# Designing a minibinder for purine nucleoside phosphoramidase

The target is purine nucleoside phosphoramidase: MSSVFTQIINGKLPADIVHEDDQCIVIKDIHPQAPVHLLVIPRKPLLSLAEADDSDAALLGHLMLVARRVANDAGIGHGFRLIANNGAAAGQTVDHLHFHILGGRRYGEANL

The starting minibinder is: EIELTEEEAELIVFYAMYLMRPFYRPFREEFKEFIKKHGGNGTYTESELLEFLKSFDGFEENREEIEKLFKYLARRRAKAQ

Computed backbone of the complex, before any changes:
């Protein structure tokens, strides 16, 4: 069974899409935890960052550059967090690699 | 009452679990059992799916958004025809 993110990518479920290319999509999180909360999601259905291998280096680099681009477009390029939750203990609930972009508020080290 | 294909039931359940993620628990084995017990003619009703989902924490907090998904799928089906 494909993930909810694959179903969004295939147009079968709704999302607020802010970026698309041939490698990934970026959507707004439906339960935002900051004034700007975006998800960068590769089309390749890697389960998690831990499941990536060396051949995914170019894809991962692209995702990081897309994160920079969409953060700038959202007006938070001056300050944002990029988070990958790997595994259930770290809060991963969708078995499809995704990066959270959070910004539009002030963060301190105590929020880690 | 809307009747749903297995694919549509799957979409609803997976989207609902995404909506309910603060209360997330593994659900795939329970959903497989739901599929086996229901849909003898290849379809599932809205009432059956809501009853399945009601057994999960977080359902009431997300009920409105889940119900919107049923309407979304109905509109998507109408466009495809």
């Amino acid at each position: 069974m494909s993930s909810v993110f694959t179903q969004i990518i295939n147009g079968k479920l709704p999302a607020d899409i802010v970026h698309e290319d041939d490698q990934c999509i970026v959507i707004k999180d439906i339960h935002p935890q900051a004034p700007v909360h975006l998800l960068v999601i590769p089309r390749k259905p890697l389960l998690s960052l831990a499941e990536a291998d060396d051949s995914d280096a170019a894809l991962l680099g692209h995702l990081m550059l897309v994160a920079r681009r969409v953060a700038n477009d959202a007006g938070i390029g001056h300050g944002f967090r990029l988070i990958a939750n790997n595994g259930a203990a770290a809060g991963q609930t969708v078995d499809h690699l995704h990066f959270h972009i959070l910004g539009g508020r002030r963060y301190g080290e105590a929020n880690l | 009452e809307i009747e749903l294909t297995e694919e549509e039931a799957e979409l609803i359940v997976f989207y609902a679990m995404y909506l309910m993620r603060p209360f997330y628990r593994p659900f795939r084995e329970e959903f497989k059992e739901f599929i086996k017990k229901h849909g003898g003619n290849g379809t599932y009703t809205e009432s059956e799916l809501l009853e399945f989902l009601k057994s999960f924490d977080g359902f009431e907090e997300n009920r409105e958004e889940i119900e919107k998904l049923f309407k979304y799928l109905a509109r998507r089906r109408a466009k495809a025809q």

All structures and binding effects described here come from computation, not from measurement.

## Y72W

Swapping Y72 for tryptophan in the binder's fourth helix leaves computed binding about the same. The tyrosine rests against L13 and P14 in a target loop, and the larger ring keeps both while also reaching K12. That extra reach brings no clear benefit, so the starting design remains the current lead.

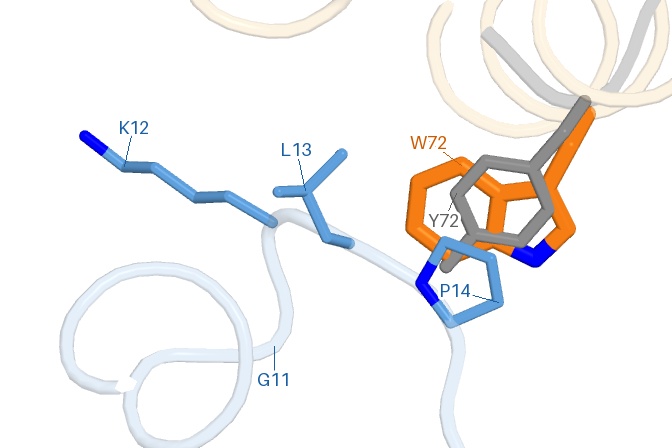
Y72W beside target G11, K12, L13 and P14, with the old side chain in gray, the new one in orange and target residues in blue. Dashes in these pictures mark polar contacts in a single prediction; the discussion ignores those that don't recur across predictions.

## Y24R, N62A and R76Q

This mutant is a poorer predicted binder. In the current lead, loop residue Y24 touches target T93, while in the fourth helix N62 hydrogen-bonds to target H31 and R76 lies against target K12. Alanine cannot make that side-chain bond, but the mutant has no reliable modelled pose, so we cannot tell which change matters.

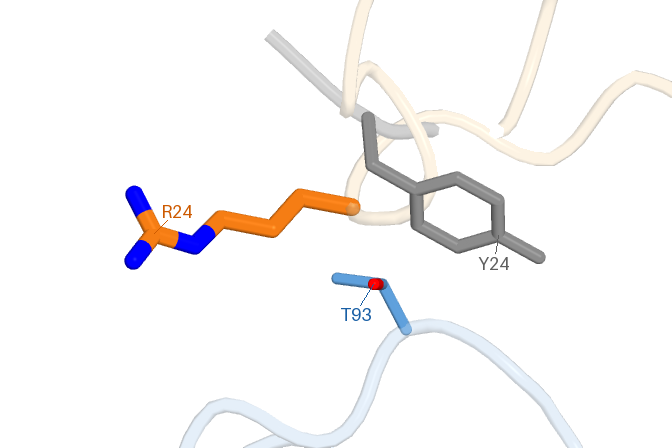
Y24R near target T93, with the mutant overlaid on the earlier design's pose.

## E10R, L11F and R21H

Computed binding drops sharply. In the binder's first helix, E10 normally meets target M1, and L11 nestles against target Q7, K12 and L13. In the following loop, R21 forms a salt bridge with target D29 and touches T93. The changes reverse one charge, add bulk and largely remove another charge. Any of these could contribute, and the mutant's placement is too uncertain to say more.

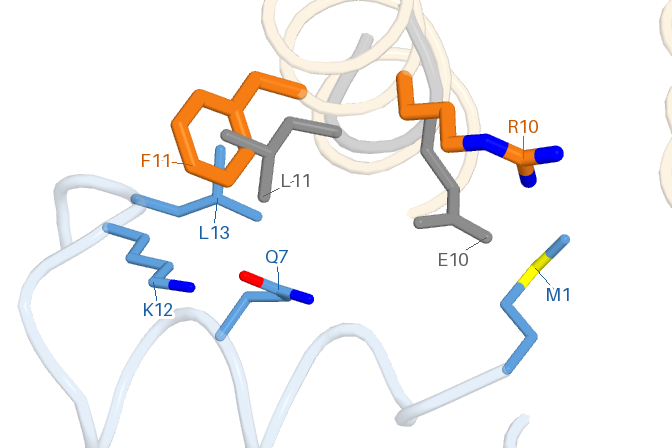
L11F and E10R with target M1, Q7, K12 and L13.

## E10Y, R21Y and N62D

These changes make a much poorer predicted binder. Tyrosine at 21 cannot form a salt bridge with target D29, an aromatic ring replaces the acid beside target M1, and a negative charge replaces the amide that bonds to target H31. Again there is no trustworthy pose from which to read new contacts.

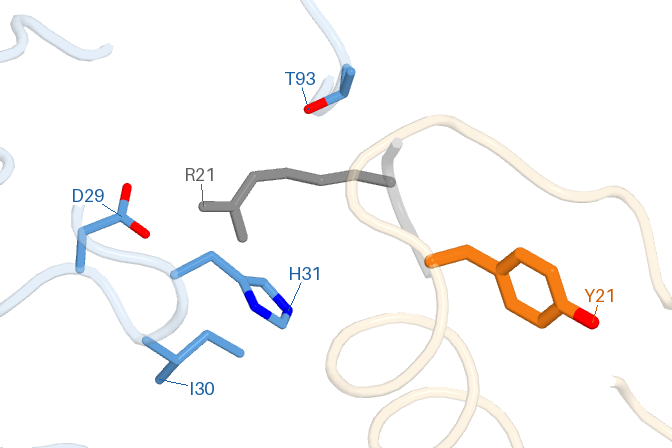
R21Y with target D29, I30, H31 and T93.

## F14L, L19A and Y72W

This combination is predicted to bind more tightly. In the binder's first helix, F14 touched only target M1, whereas leucine also reaches the nonpolar V4. A19 gives up leucine's contact with target I30 but keeps the hydrogen bond to H31, which uses the binder's backbone and needs no large side chain. W72 again spans target K12, L13 and P14, and binder F31 picks up target M1.

Since Y72W alone made little difference, the gain probably involves one or both of the other changes. All three carry forward into the current lead.

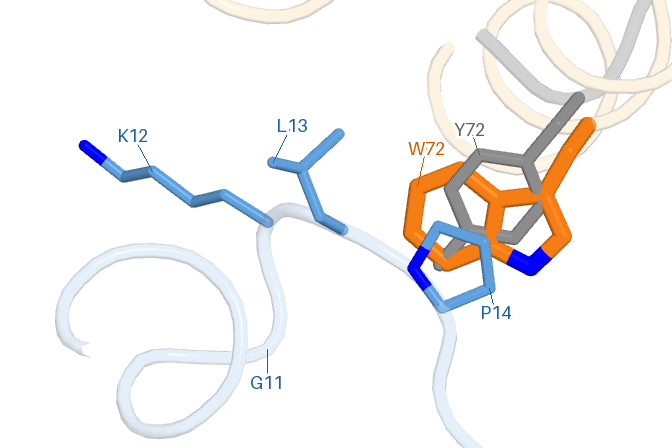
Y72W with target G11, K12, L13 and P14.

## F27H

Histidine at 27, in the binder's second helix, ranks about level with the current lead. The phenylalanine only grazed target M1, and the histidine makes no lasting contact. Binder Y24 also leaves target T93. Both contacts appear dispensable here, and the change is not kept.

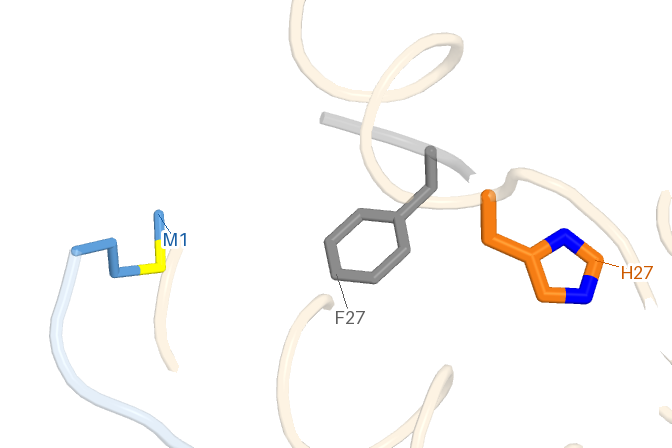
F27H near target M1.

## Y24I

Y24I is predicted to weaken binding. The binder's tyrosine touched target T93, and isoleucine has no persistent partner. Yet that same contact vanished harmlessly with F27H, so its loss is an incomplete explanation. A side chain that branches next to the backbone may suit this binder loop less well.

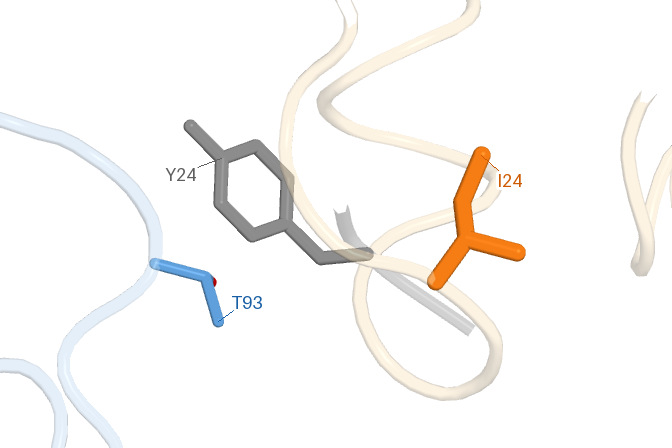
Y24I near target T93.

## E10N, R21S and W72N

The mutant ranks worse than the current lead. Binder N10 only brushes target M1, and S21 trades the salt bridge to target D29 for a contact with T93. The small, polar N72 loses the whole target K12, L13 and P14 patch that tryptophan covered. Elsewhere, binder Y18 gains target V94, while binder Y24 and F31 lose their contacts. The losses plausibly add up, though their shares are unknown.

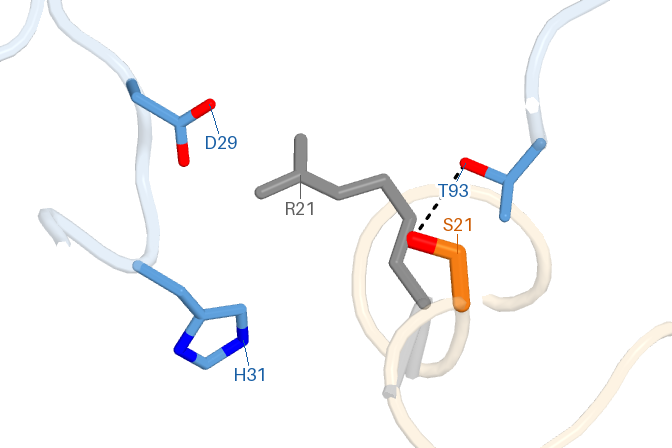
R21S with target D29, H31 and T93.

## E10S, R21Y and W72F

Computed binding goes down. Binder F72 preserves all of tryptophan's partners, as might be expected of another aromatic ring. However, S10 hardly reaches target M1, Y21 touches target T93 instead of pairing with D29, and binder Y24 and F31 again lose contact. Keeping a ring at 72 is not enough to carry this combination.

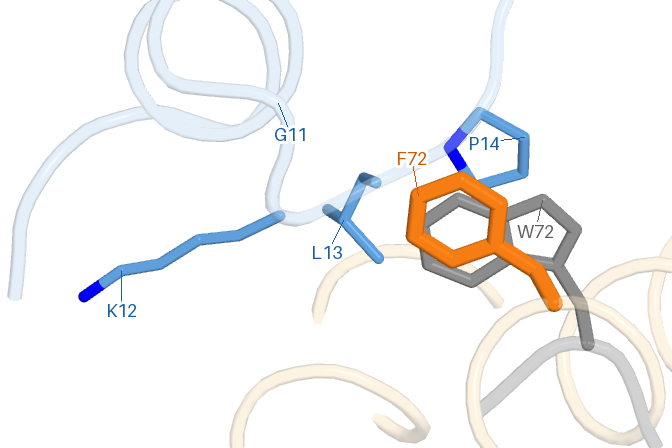
W72F with target G11, K12, L13 and P14.

## L14I, R21H and R28Y

Predicted binding holds roughly steady. Binder I14 keeps target V4 but lets go of M1, and Y28 in the second helix only skims M1, which arginine had contacted. H21 exchanges the salt bridge to target D29 for a touch on T93. Binder Y18 gains target V94, and binder Y24 loses T93.

The salt bridge is therefore not indispensable, at least alongside these changes. The current lead stays as it is.

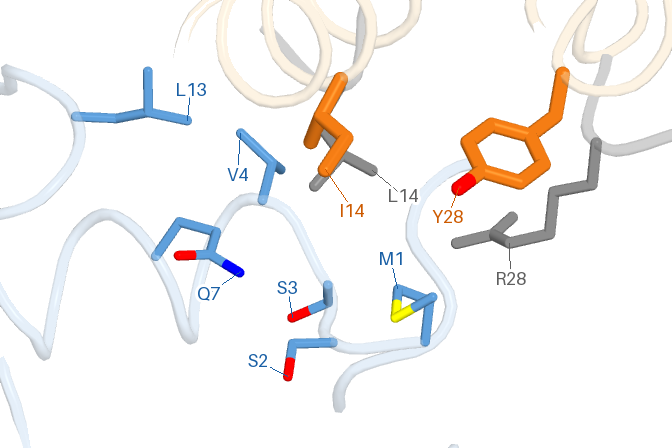
L14I and R28Y with target M1, S2, S3, V4, Q7 and L13.

## P22I

Replacing the binder's loop proline with isoleucine gives a better predicted binder. P22 had no regular target contact, and I22 merely grazes target T93. More happens around it: binder R21 adds a hydrogen bond to the backbone of target H31, binder Y18 reaches target V94, and binder L11 reaches target M1. Binder Y24 and F31 lose their contacts.

Proline restricts the backbone, so removing it may let the loop and its neighbors settle into a better fit. This mutant becomes the current lead.

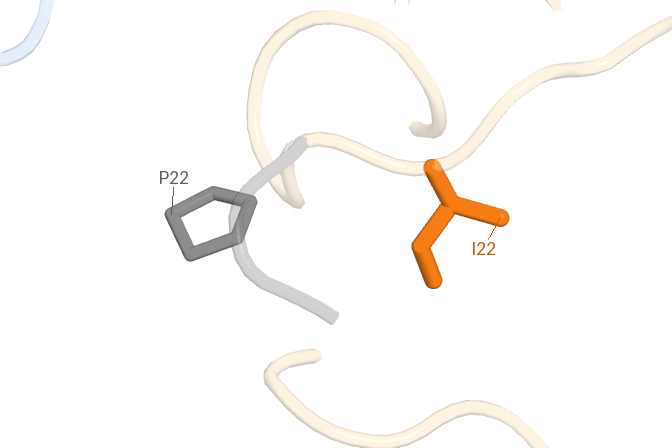
P22I, with the old binder overlaid on the new pose and no target residue near enough to be drawn.

## Y18L

With leucine at 18, the binder is predicted to bind more weakly. The tyrosine extends from the first helix into a hydrophobic group of target residues: V4, F5, I30 and V94. Leucine keeps the first three but misses V94, and binder F23 loses target Q92. The likely lesson is that this site needs a side chain with size and reach as well as nonpolar character.

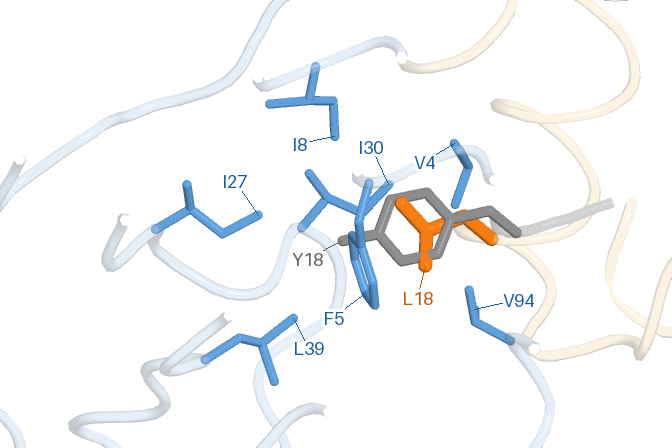
Y18L among target V4, F5, I8, I27, I30, L39 and V94.

## Y24T

Threonine at 24 ranks worse. In the current lead, Y24 has no lasting target contact, and threonine lightly brushes target T93 and D95. The losses lie elsewhere: binder L11 leaves target M1, and binder Y18 and F23 both leave target V94. Like isoleucine, threonine branches beside the backbone, which fits the idea that Y24 helps indirectly by supporting the loop's shape.

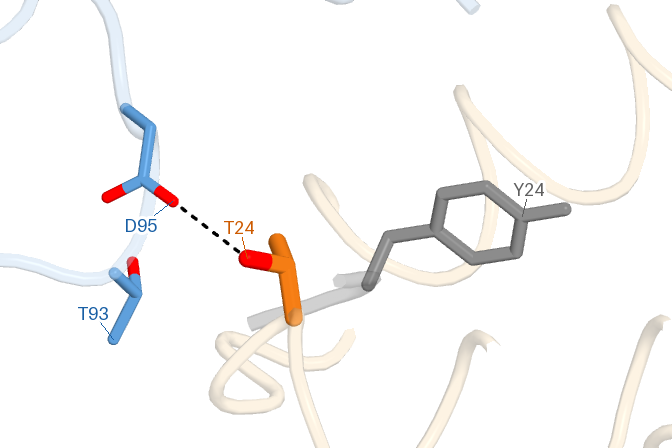
Y24T near target T93 and D95.

## N62M

N62M has little effect on computed binding. Methionine replaces the binder's hydrogen bond to target H31 with a nonpolar contact on the same residue. Binder Y15, Y18 and R21 gain target I30, L39 and Q33 respectively, while Y18 loses V94 and F23 loses Q92. The exchanges seem to balance, and N62 is retained.

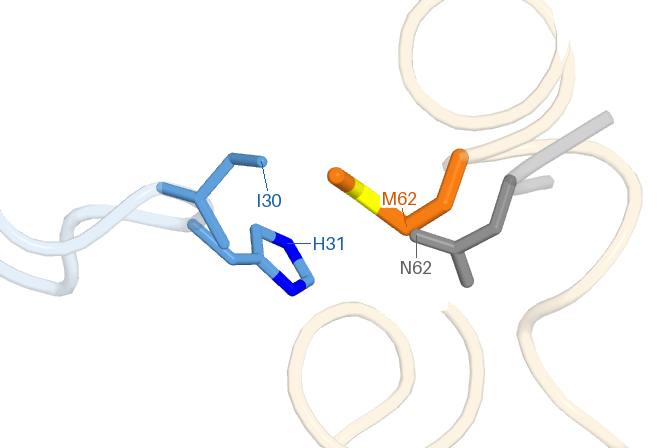
N62M with target I30 and H31.

## Y18Q, F23E and F27L

This mutant is predicted to bind far more weakly. Binder Q18 keeps only target V4 of the tyrosine's hydrophobic partners. In the loop, F23 had spread across target A88, Q92, T93, V94 and D95, whereas glutamate holds only T93 and brings a negative charge toward the acidic D95. Binder position 27 stays off the target. Binder A19 loses its backbone bond to target H31, although binder N62 gains some packing there.

Replacing two well-embedded rings with polar groups is the probable cause, but this mutant cannot separate their effects.

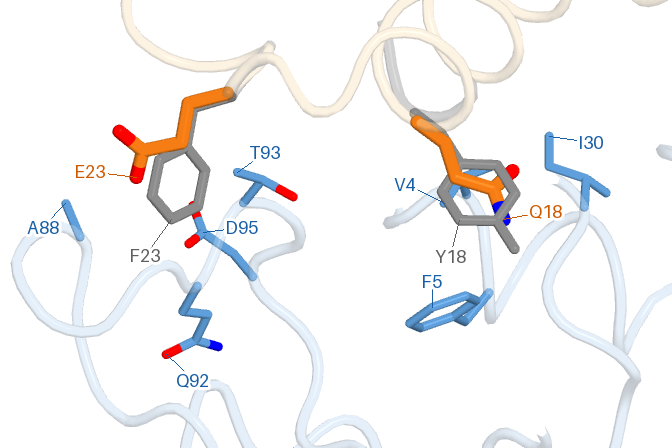
Y18Q and F23E with target V4, F5, I30, A88, Q92, T93 and D95.

## E10D, L14M and R21L

Computed binding falls steeply. The binder's shorter D10 no longer reaches target M1, and M14 shifts from target M1 and V4 to V4 and Q7. Binder L11 also loses M1, though binder R28 gains it. L21 lies against target H31 but can form neither arginine's salt bridge to D29 nor its hydrogen bond to the H31 backbone. Disturbing both regions at once may explain the size of the drop.

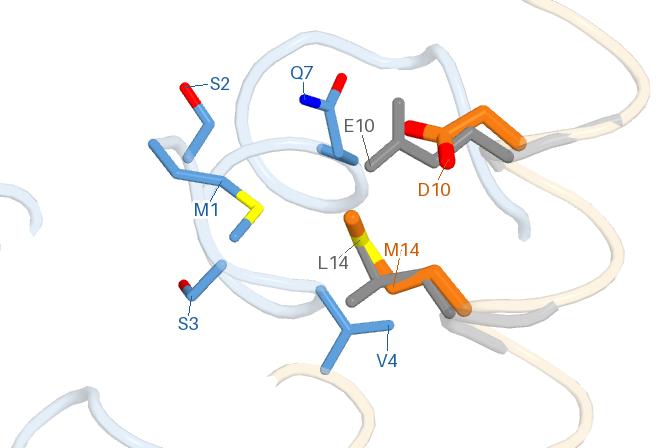
L14M and E10D with target M1, S2, S3, V4 and Q7.

## E1S

Serine at the binder's N-terminus leaves the ranking essentially unchanged. Neither side chain engages the target, so this position appears to have little say in the interface. The change is not adopted.

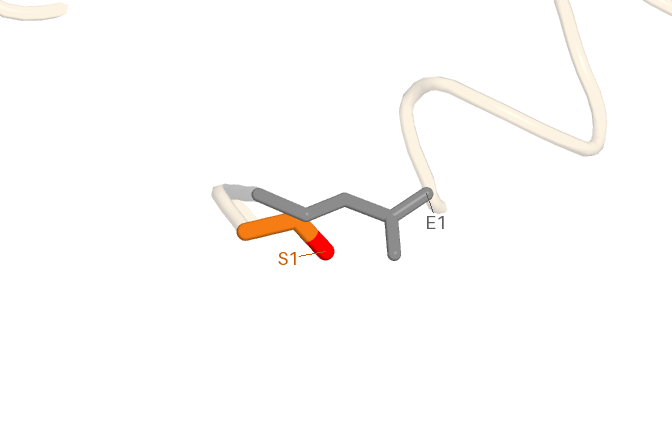
E1S, with no target residue close enough to be drawn.

## W72L

W72L makes a poorer predicted binder. Tryptophan covered target K12, L13 and P14, but leucine reaches only P14. Binder R76 gains a hydrogen bond to the backbone of target K12, while binder Y18 loses target V94. Given that tyrosine and tryptophan ranked alike, this patch seems to favor a broad aromatic face over a smaller aliphatic group.

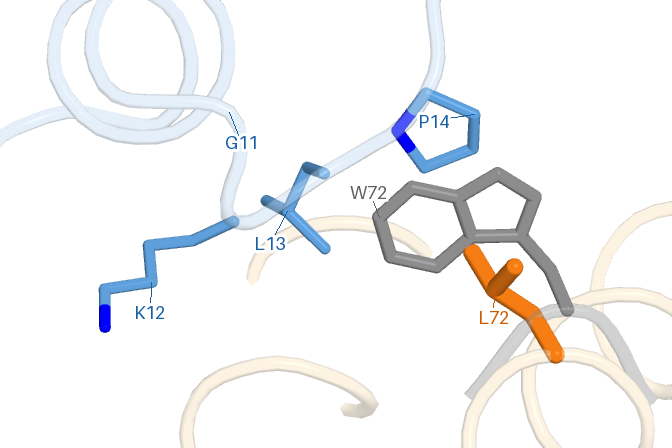
W72L with target G11, K12, L13 and P14.

## The final design

The best design overall is the P22I mutant, which carries F14L, L19A, P22I and Y72W. It is a far better predicted binder than the starting design, and its interface is modelled with confidence.

Its sequence is: EIELTEEEAELIVLYAMYAMRIFYRPFREEFKEFIKKHGGNGTYTESELLEFLKSFDGFEENREEIEKLFKWLARRRAKAQ

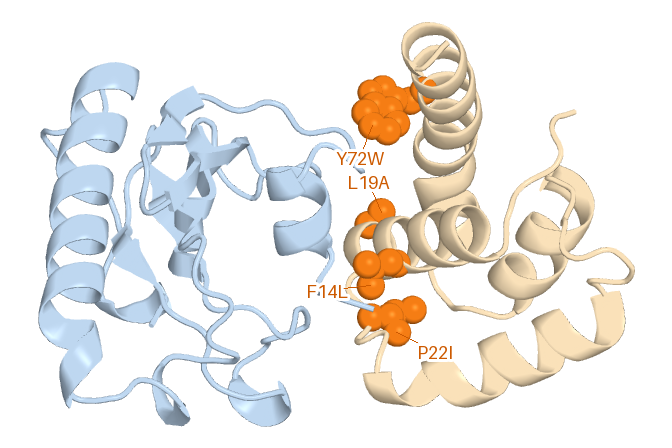
The final complex, with the target in pale blue, the binder in pale orange and the side chains that differ from the start as orange spheres.

## What this target wants from a binder

The predictions favor aromatic side chains on the target's nonpolar surfaces. Binder Y18 meets target V4, F5, I30 and V94, and binder F23 covers target A88 and Q92 through D95. Tyrosine or tryptophan at binder 72 lies over target L13 and P14, alongside binder L69. Shrinking 18 or 72 to leucine weakens predicted binding, and the mutant with polar residues at both 18 and 23 ranks far worse.

Around these rings, binder L11 and L14 cover the target's N-terminal region, and alanine suffices for the backbone bond from binder 19 to target H31. Binder E7, R21 and R25 pair with the opposite charges of target K12, D29 and D95. Keeping E10 and R21 is the cautious choice: every mutant that changed both ranked worse, though neither was tested alone and one mutant tolerated histidine at 21.

The predictions also favor isoleucine over proline at binder 22, and tyrosine over isoleucine or threonine at 24, even though these positions hardly meet the target in the final design. Binder positions 1, 27 and 62 look more forgiving, each accepting a single substitution with little change in computed binding.